The target is ribosome maturation factor RimM from Eubacteriales: MSLRRYLSVGYVTKPQGIKGEVKVEPLTDDVYRFDDLDEVFLKRGDRYIPVKVLGRKYIKNFVILKLEGFDDRNQAETLRGEYLWVSREQARPLPEDTYYIADIVGCCVETSDGRFLGRITGVLHTGSNDVYVVRDREEVLIPALKKVVTHVDIENRKIVVNADELEGLLPDED

The starting design is a 75-residue minibinder: PPGETEEERKERLRKLIRKLIFVFAIFGPKFDSIADMRAGLIDFLASSLAQLGVPMNDEDYQIMIDLVDEYVAQQ

Modelled complex:
């Protein structure tokens, strides 16, 4: 399977002001990532529609963006709740052992001795550590801790977990 | 899910909440008091269920509270 071509980098929380700007929560630790972006994408069904970034301002842990085509508060309101995407070619390299959620979802999860647990269908954000929601016949909740998640191969969509750290969370074998 | 009864839906919800409580118990933060732990667990469950897109009516929230209090009583 190929990697996803588009990655989310921000989430629009609300309009900002009356001139069409929007307040964006960064989905990375590096708020200044937006300095490098002249273009972002809006997802419409299966399509990603390019939109030019005309301006940016940083306020605390947020970025205020001005996007082409959104010129007043009513137009900006249509962006509330939308994700902002970049192509993989625009994406910065991530630090070691850091992964985009788009690359994690859909990975197969196995224990180190080869027991298949399912595929990741989602990620829960808990403030400090994420929890992978893994599904086959039942849901398995796997904390994304280094002692638990021992290997991640995004290119082959495979994640290996240490079953000894997950005693009590794994379903019984048939 | 098609054909699921209300009782089956509630049992599926209970199983999910029990899994989340188990994750919290093993991998969650430590607290100075039972009251703080109870509050933290309720916040964790509410946030997790919302992120999973699980709709919660008043009866469902009472199910969650009952399971929290069951867990707290065992501590």

The site on RimM is built mostly from strands and loops. The strands present the nonpolar Leu124, Val131, Leu141 and Pro143 alongside His125 and Glu139, while the loops add Thr126, Asn129, Leu145, Gly168 and Leu169. The binder meets this surface with its first two helices. Residues numbered above 75 always belong to the target, and the others belong to the binder unless marked otherwise.

Every structure here is predicted, and each statement about binding comes from a computed assessment of the interface, with nothing measured. Each trial modifies the running best, initially the starting design, and is compared with it.

## Trial 1: V23S/S48M

Val23 on helix 1 rests against the target's Leu141, and Ser48 on helix 2 grazes Leu124. With both replaced, predicted binding is weaker, and the starting design stays. The variant cannot be placed reliably on the target, so its contacts are unknown. Losing a nonpolar contact at 23 or adding bulk at 48 could each be responsible.

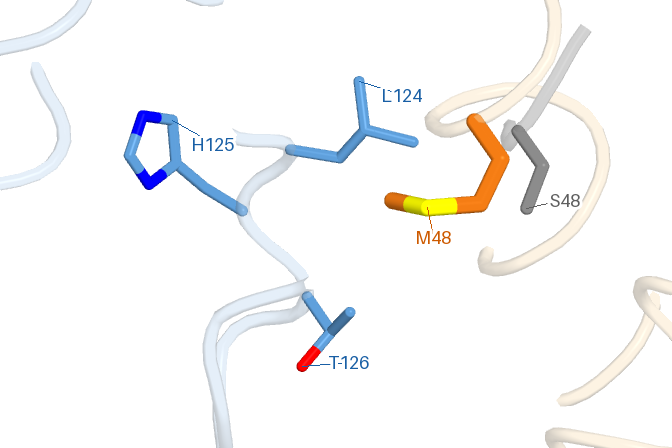
The S48M substitution is shown with the old side chain in gray, the new one in orange, and target residues Leu124, His125 and Thr126 in blue. Dashes in these pictures mark polar contacts in a single prediction; the text follows the consensus of the predictions, so the two can differ.

## Trial 2: Q51F

Gln51 on helix 2 lies against the target's Leu124 and His125 and hydrogen-bonds to the His125 backbone. Phenylalanine leaves predicted binding about the same and is not kept. The ring meets Tyr83 and Gly122 instead, the binder's Phe27 gains backbone hydrogen bonds to Thr126 and Asn129, and Leu20 leaves Leu141. The gains and losses seem to cancel.

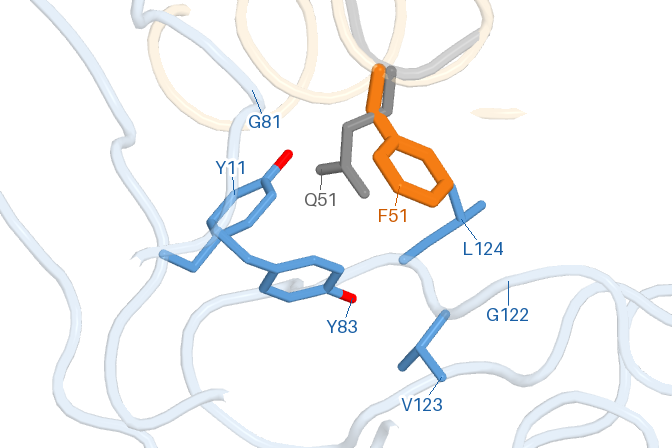
Q51F is shown near target Tyr83, Gly122 and Leu124, with the old binder laid onto the new pose.

## Trial 3: F44T/Q51Y

Phe44 on helix 2 contacts the target's Thr126, while Gln51 engages Leu124 and His125. The pair makes little difference to predicted binding, and the running best stands. Thr44 only brushes His125 and Thr126. Tyr51 spreads over Gly81, Tyr83 and Gly122 through Leu124, with hydrogen bonds to Tyr83 and the Val123 backbone. These contacts may offset the smaller side chain at 44, though neither substitution is tested alone.

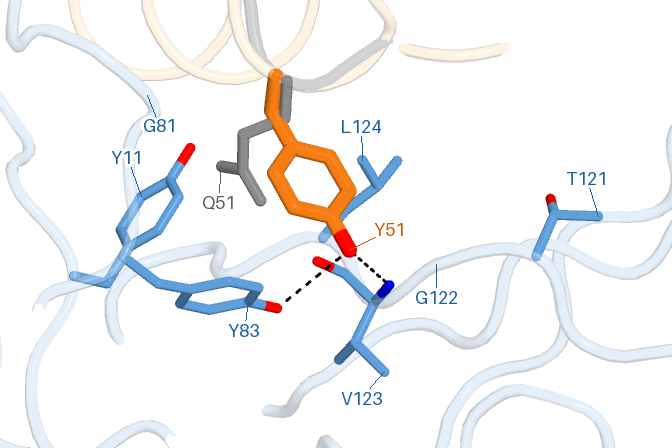
Q51Y appears among target Gly81, Tyr83, Val123 and Leu124, with the old binder laid onto the new pose.

## Trial 4: L20P/F44Y

Leu20 on helix 1 sits against the target's Leu141, and Phe44 against Thr126. This combination is computed to be highly unfavorable and is dropped. No dependable bound arrangement emerges. Proline is the likelier cause, since it lacks the backbone NH that a helix needs for hydrogen bonding, but a cost from the tyrosine cannot be excluded.

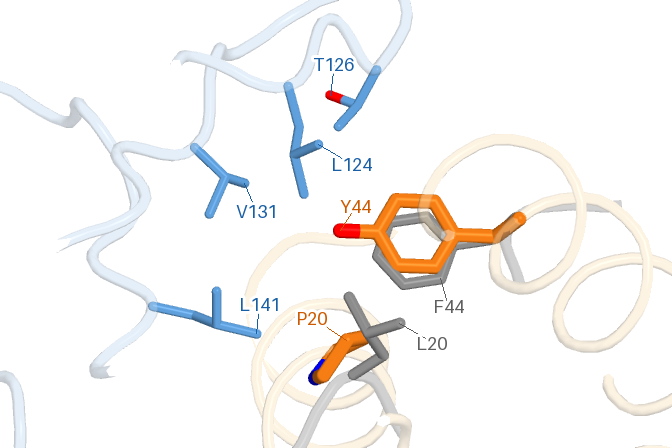
L20P/F44Y is laid onto the earlier design's pose beside target Leu124, Thr126, Val131 and Leu141.

## Trial 5: S48R

Ser48, in only marginal contact with the target's Leu124, becomes arginine. Predicted binding is much weaker, so serine stays. The prediction does not settle on a trustworthy pose, leaving no contacts to interpret. Both variants with a long side chain at 48 behave this way, which suggests there is little room between helix 2 and the target here.

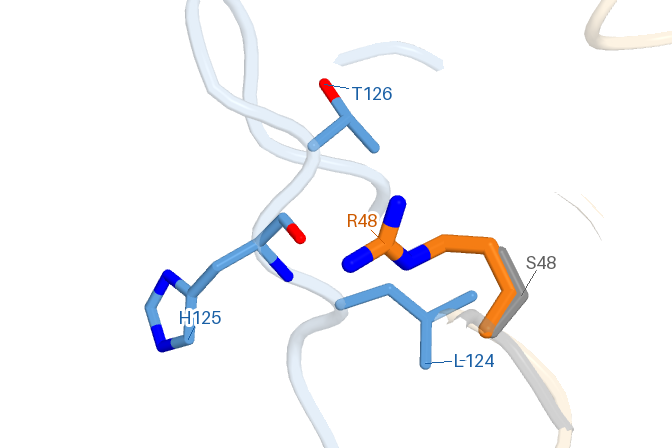
S48R is laid onto the earlier design's pose next to target Leu124, His125 and Thr126.

## Trial 6: L52M

Leu52 on helix 2 contacts the target's Leu124 and Val133. Methionine is predicted to strengthen binding, and this variant becomes the running best. Met52 keeps the same partners, while on helix 1 Lys19 gains a salt bridge to Glu138 and Val23 reaches Leu169. A flexible, unbranched side chain may let the binder settle more comfortably while still covering the nonpolar patch.

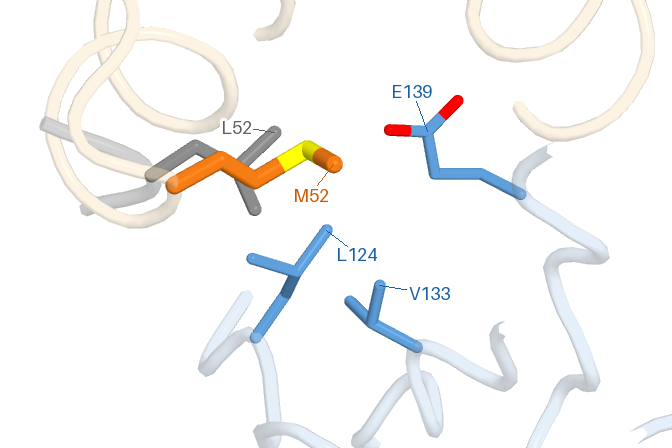
L52M is shown with target Leu124, Val133 and Glu139.

## Trial 7: K19N

Lys19 pairs with the target's Glu138 and hydrogen-bonds to the Glu139 backbone. Asparagine is predicted to weaken binding greatly and is not carried forward. Asn19 makes only glancing contact with Glu139 and Leu141. It lacks both lysine's positive charge and its long hydrocarbon stem, and either could matter where acidic and nonpolar target residues lie side by side.

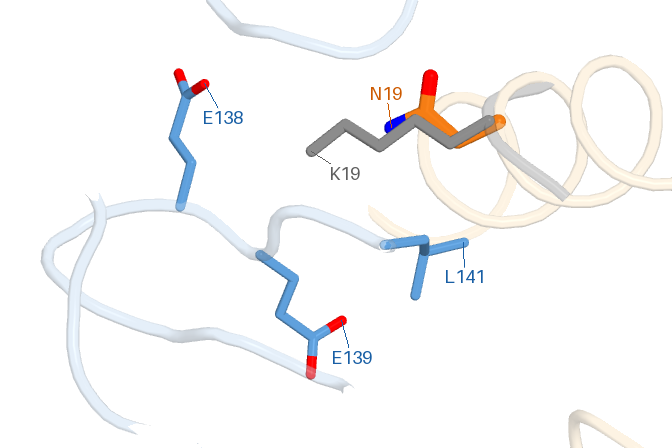
K19N is shown with target Glu138, Glu139 and Leu141.

## Trial 8: K19G/V23L

Lys19 again gives up its links to the target's Glu138 and Glu139, and Val23, which touches Leu141 and Leu169, grows to leucine. The result is weaker predicted binding, and neither substitution is kept. Gly19 hardly reaches the target, whereas Leu23 adds Val131 and Pro143 to valine's partners. The binder's Arg12 also comes near the like-charged Arg135. Loss of the lysine is a plausible cause, perhaps cushioned by the leucine's broader packing.

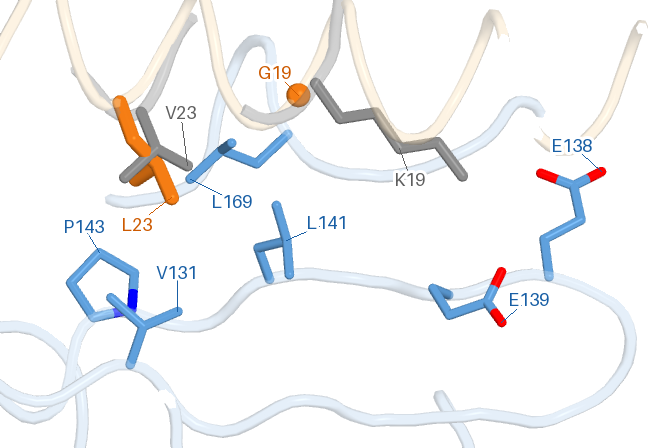
K19G/V23L appears with target Val131, Glu138, Glu139, Leu141, Pro143 and Leu169.

## Trial 9: V23S

Val23, in contact with the target's Leu141 and Leu169, now becomes serine with no accompanying change. The substitution is computed to be strongly unfavorable, so valine remains. Ser23 retains just a faint contact with Leu169. A small hydroxyl-bearing side chain probably leaves this nonpolar patch poorly covered and finds no good hydrogen-bonding partner there.

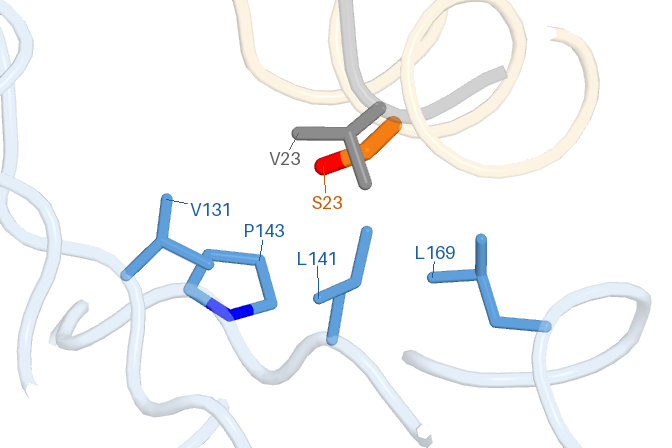
V23S is shown with target Val131, Leu141, Pro143 and Leu169.

## Trial 10: P29L/S48A

Pro29, in the loop after helix 1, has no consistent target contact, and Ser48 grazes the target's Leu124. Predicted binding is stronger, and both substitutions join Met52 in the running best.

The new side chains touch little: Leu29 skims Ser128 and Asn129, and Ala48 skims Leu124. Elsewhere, Val23 trades Leu141 for Val131 and Pro143, and the binder's Ile26 meets Pro143. Lys19 loses its salt bridge and hydrogen bond, so those links appear dispensable in this arrangement. The benefit may come from a reseating of helix 1, and it cannot be assigned to either substitution alone.

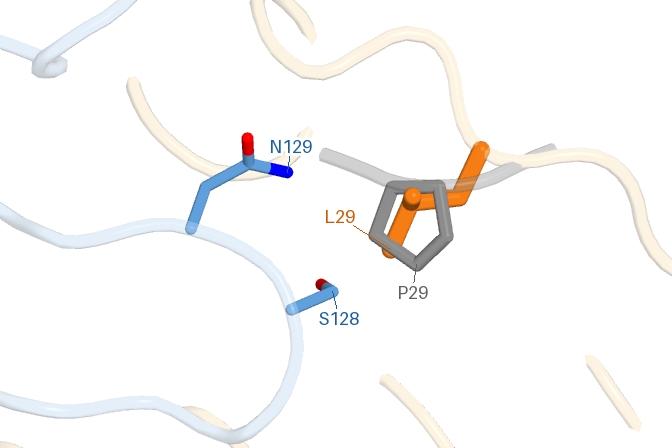
P29L is shown near target Ser128 and Asn129, with the old binder laid onto the new pose.

## Trial 11: F44H

Phe44 leans on the target's Thr126. With histidine there, predicted binding is weaker, and phenylalanine is retained. His44 scarcely reaches Thr126, and although the binder's Phe24 picks up that residue, Val23 loses Pro143. A smaller, more polar ring seems to cover this spot less well. Threonine also gives up this packing in trial 3, where Tyr51 may compensate.

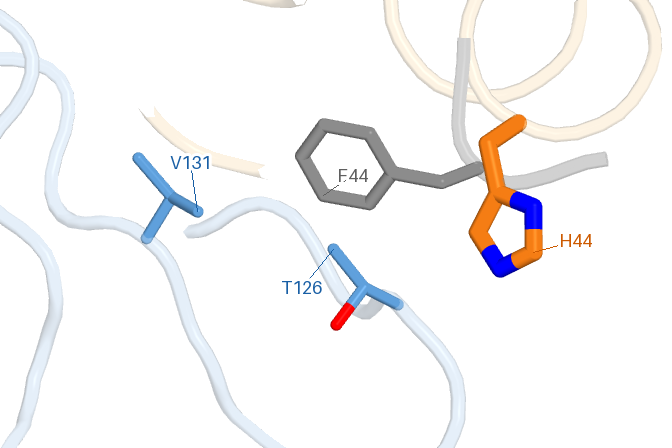
F44H is shown with target Thr126 and Val131.

## Trial 12: F27Y

Phe27 on helix 1 nestles among the target's Asn129, Val131, Pro143 and Leu145. Adding a hydroxyl is predicted to weaken binding, and the variant is set aside. Tyr27 hydrogen-bonds to the Asp130 backbone, but both it and Val23 lose contact with Val131. Accommodating the polar group apparently costs more in nonpolar packing than the new bond returns.

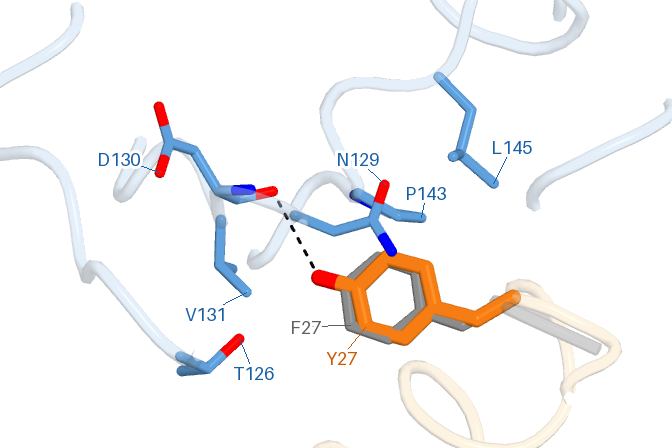
F27Y appears among target Asn129, Asp130, Val131, Pro143 and Leu145.

## Trial 13: A39P

Ala39 on helix 2 makes no lasting contact with the target. Proline is computed to be unfavorable and is not adopted. Pro39 also stays clear of the target, but contacts change on helix 1: Val23 loses Val131, Ile26 gains Leu169, and Lys19 regains the Glu139 backbone. Proline may distort helix 2 and so alter how the whole binder sits.

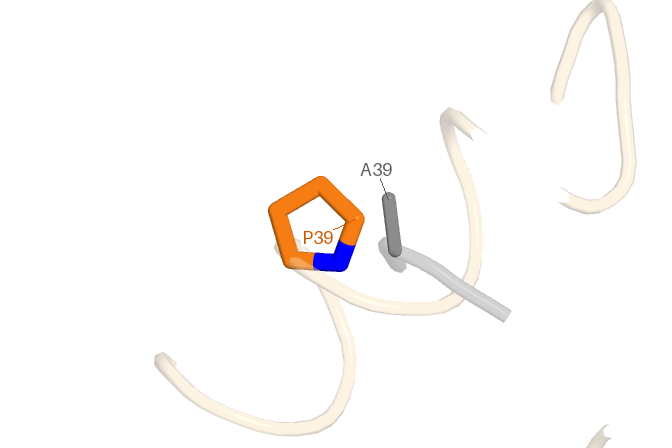
A39P is shown with no target residue close enough to be drawn.

## Trial 14: F22I

Phe22 on helix 1 lies across the target's loop residues Glu167, Gly168 and Leu169. Predicted binding is stronger with isoleucine, which enters the running best. Ile22 holds Gly168 and Leu169 but no longer contacts Glu167. A compact aliphatic group may suit this loop better than a ring beside an acidic residue, although the contacts alone do not explain the gain.

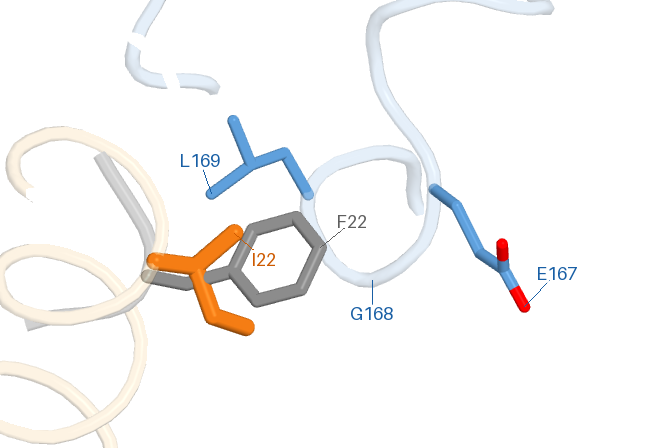
F22I is shown with target Glu167, Gly168 and Leu169.

## Trial 15: A48S

Ala48, lightly touching the target's Leu124, returns to serine. Predicted binding is essentially unchanged, and alanine stays. Ser48 brushes Leu124 and Thr126, so either small residue seems to fit. This hints that P29L matters more in trial 10, though the background now also includes Ile22.

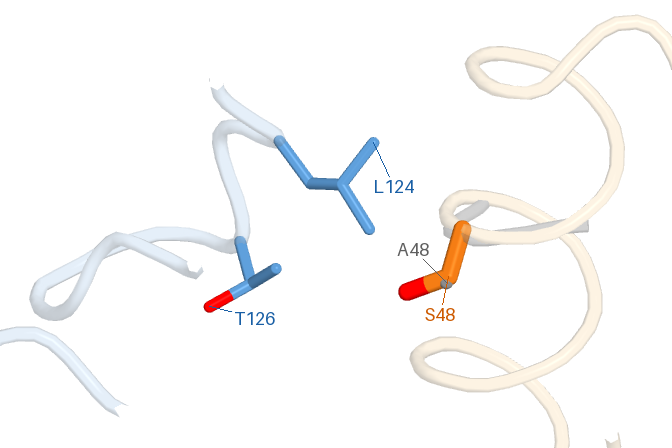
A48S is shown with target Leu124 and Thr126.

## Trial 16: V68A

Val68 on helix 3 has no regular partner on the target. Trimming it to alanine is computed to be roughly neutral, and the running best keeps valine. Ala68 likewise stays out of the interface, which probably explains the tolerance.

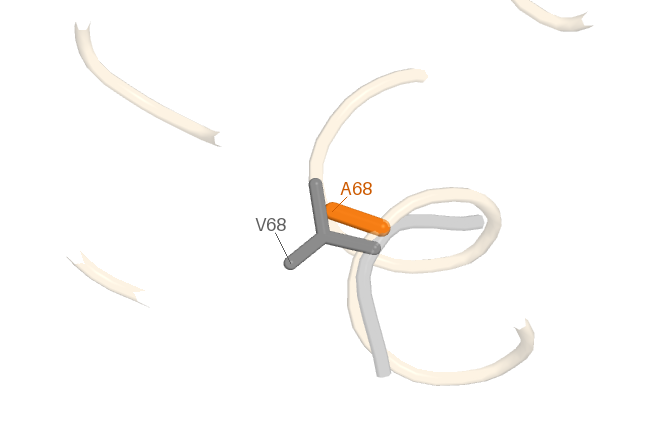
V68A is shown with no target residue near enough to appear.

## Trial 17: F27L

Phe27, surrounded by the target's Asn129, Val131, Pro143 and Leu145, becomes leucine. Predicted binding holds about level, so phenylalanine remains. Leu27 keeps Pro143 and Leu145, while Val23 exchanges Pro143 for Leu141. Leucine loses Val131 just as tyrosine does, so that loss alone is unlikely to explain trial 12. The position seems to prefer a fully nonpolar side chain, aromatic or not.

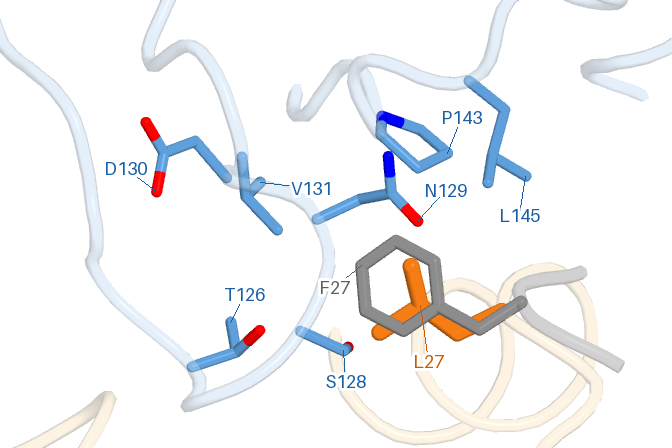
F27L appears among target Asn129, Val131, Pro143 and Leu145.

## Trial 18: V23Y

Val23 now sits against the target's Val131, Pro143 and Leu169. Tyrosine is predicted to weaken binding sharply and is rejected. Tyr23 keeps those partners, adds Leu141 and hydrogen-bonds to Asn129, but the binder moves on the target. Lys19 swaps Leu169 for a salt bridge with Glu138, Ile22 loses Gly168, and Ile26 loses Pro143. The ring is probably too large, making its own contacts at its neighbors' expense.

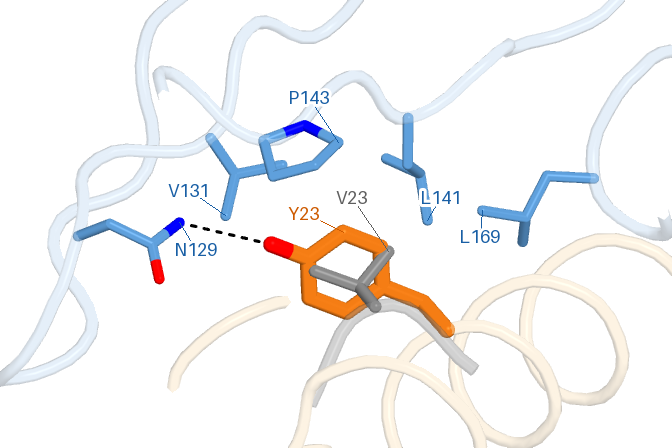
V23Y is shown with target Asn129, Val131, Leu141, Pro143 and Leu169.

## The overall best design

The best design comes from trial 14 and carries F22I/P29L/S48A/L52M. Its predicted binding is much stronger than that of the starting design, and its interface is modelled with confidence.

Its sequence is: PPGETEEERKERLRKLIRKLIIVFAIFGLKFDSIADMRAGLIDFLASALAQMGVPMNDEDYQIMIDLVDEYVAQQ

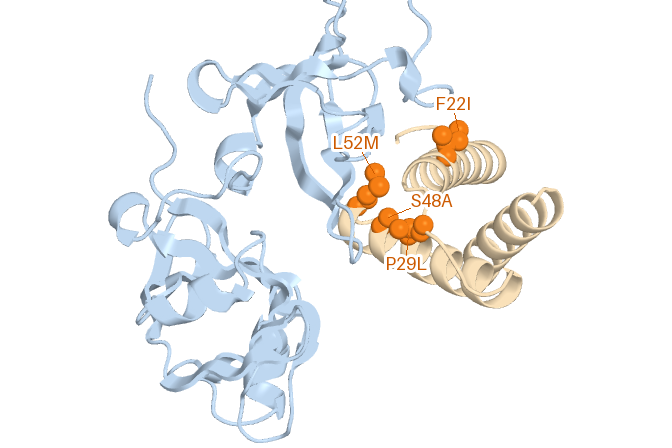
The whole final complex is shown with the target in pale blue, the binder in pale orange, and side chains that differ from the start as orange spheres.

## What the target wants from a binder

The predictions favor a largely nonpolar face on helix 1, with side chains of carefully matched size. Position 23 is especially sensitive: valine suits the target's Val131, Pro143 and Leu169, while leucine is untested on its own. Position 27 takes phenylalanine or leucine against Pro143 and Leu145, and position 22 does better with isoleucine than phenylalanine beside Gly168 and Leu169. Leu20 and Ile26 complete the face, against Leu141 and Pro143 respectively. Lysine is preferred at 19, where it can reach Glu138 or, as in the best design, lie against Leu169.

On helix 2, the predictions favor phenylalanine at 44 over the target's Thr126 and Val131, alanine or serine at 48, and methionine at 52 against Leu124. Gln51 supplies a hydrogen bond to the His125 backbone, though phenylalanine does about as well through other contacts. Leucine at loop position 29 is favored together with a small residue at 48.

The predictions argue against proline within the helices, short side chains at 19, serine or tyrosine at 23, tyrosine at 27, histidine at 44 and long side chains at 48. At 23 and 27, they favor a good nonpolar fit over an extra hydrogen bond.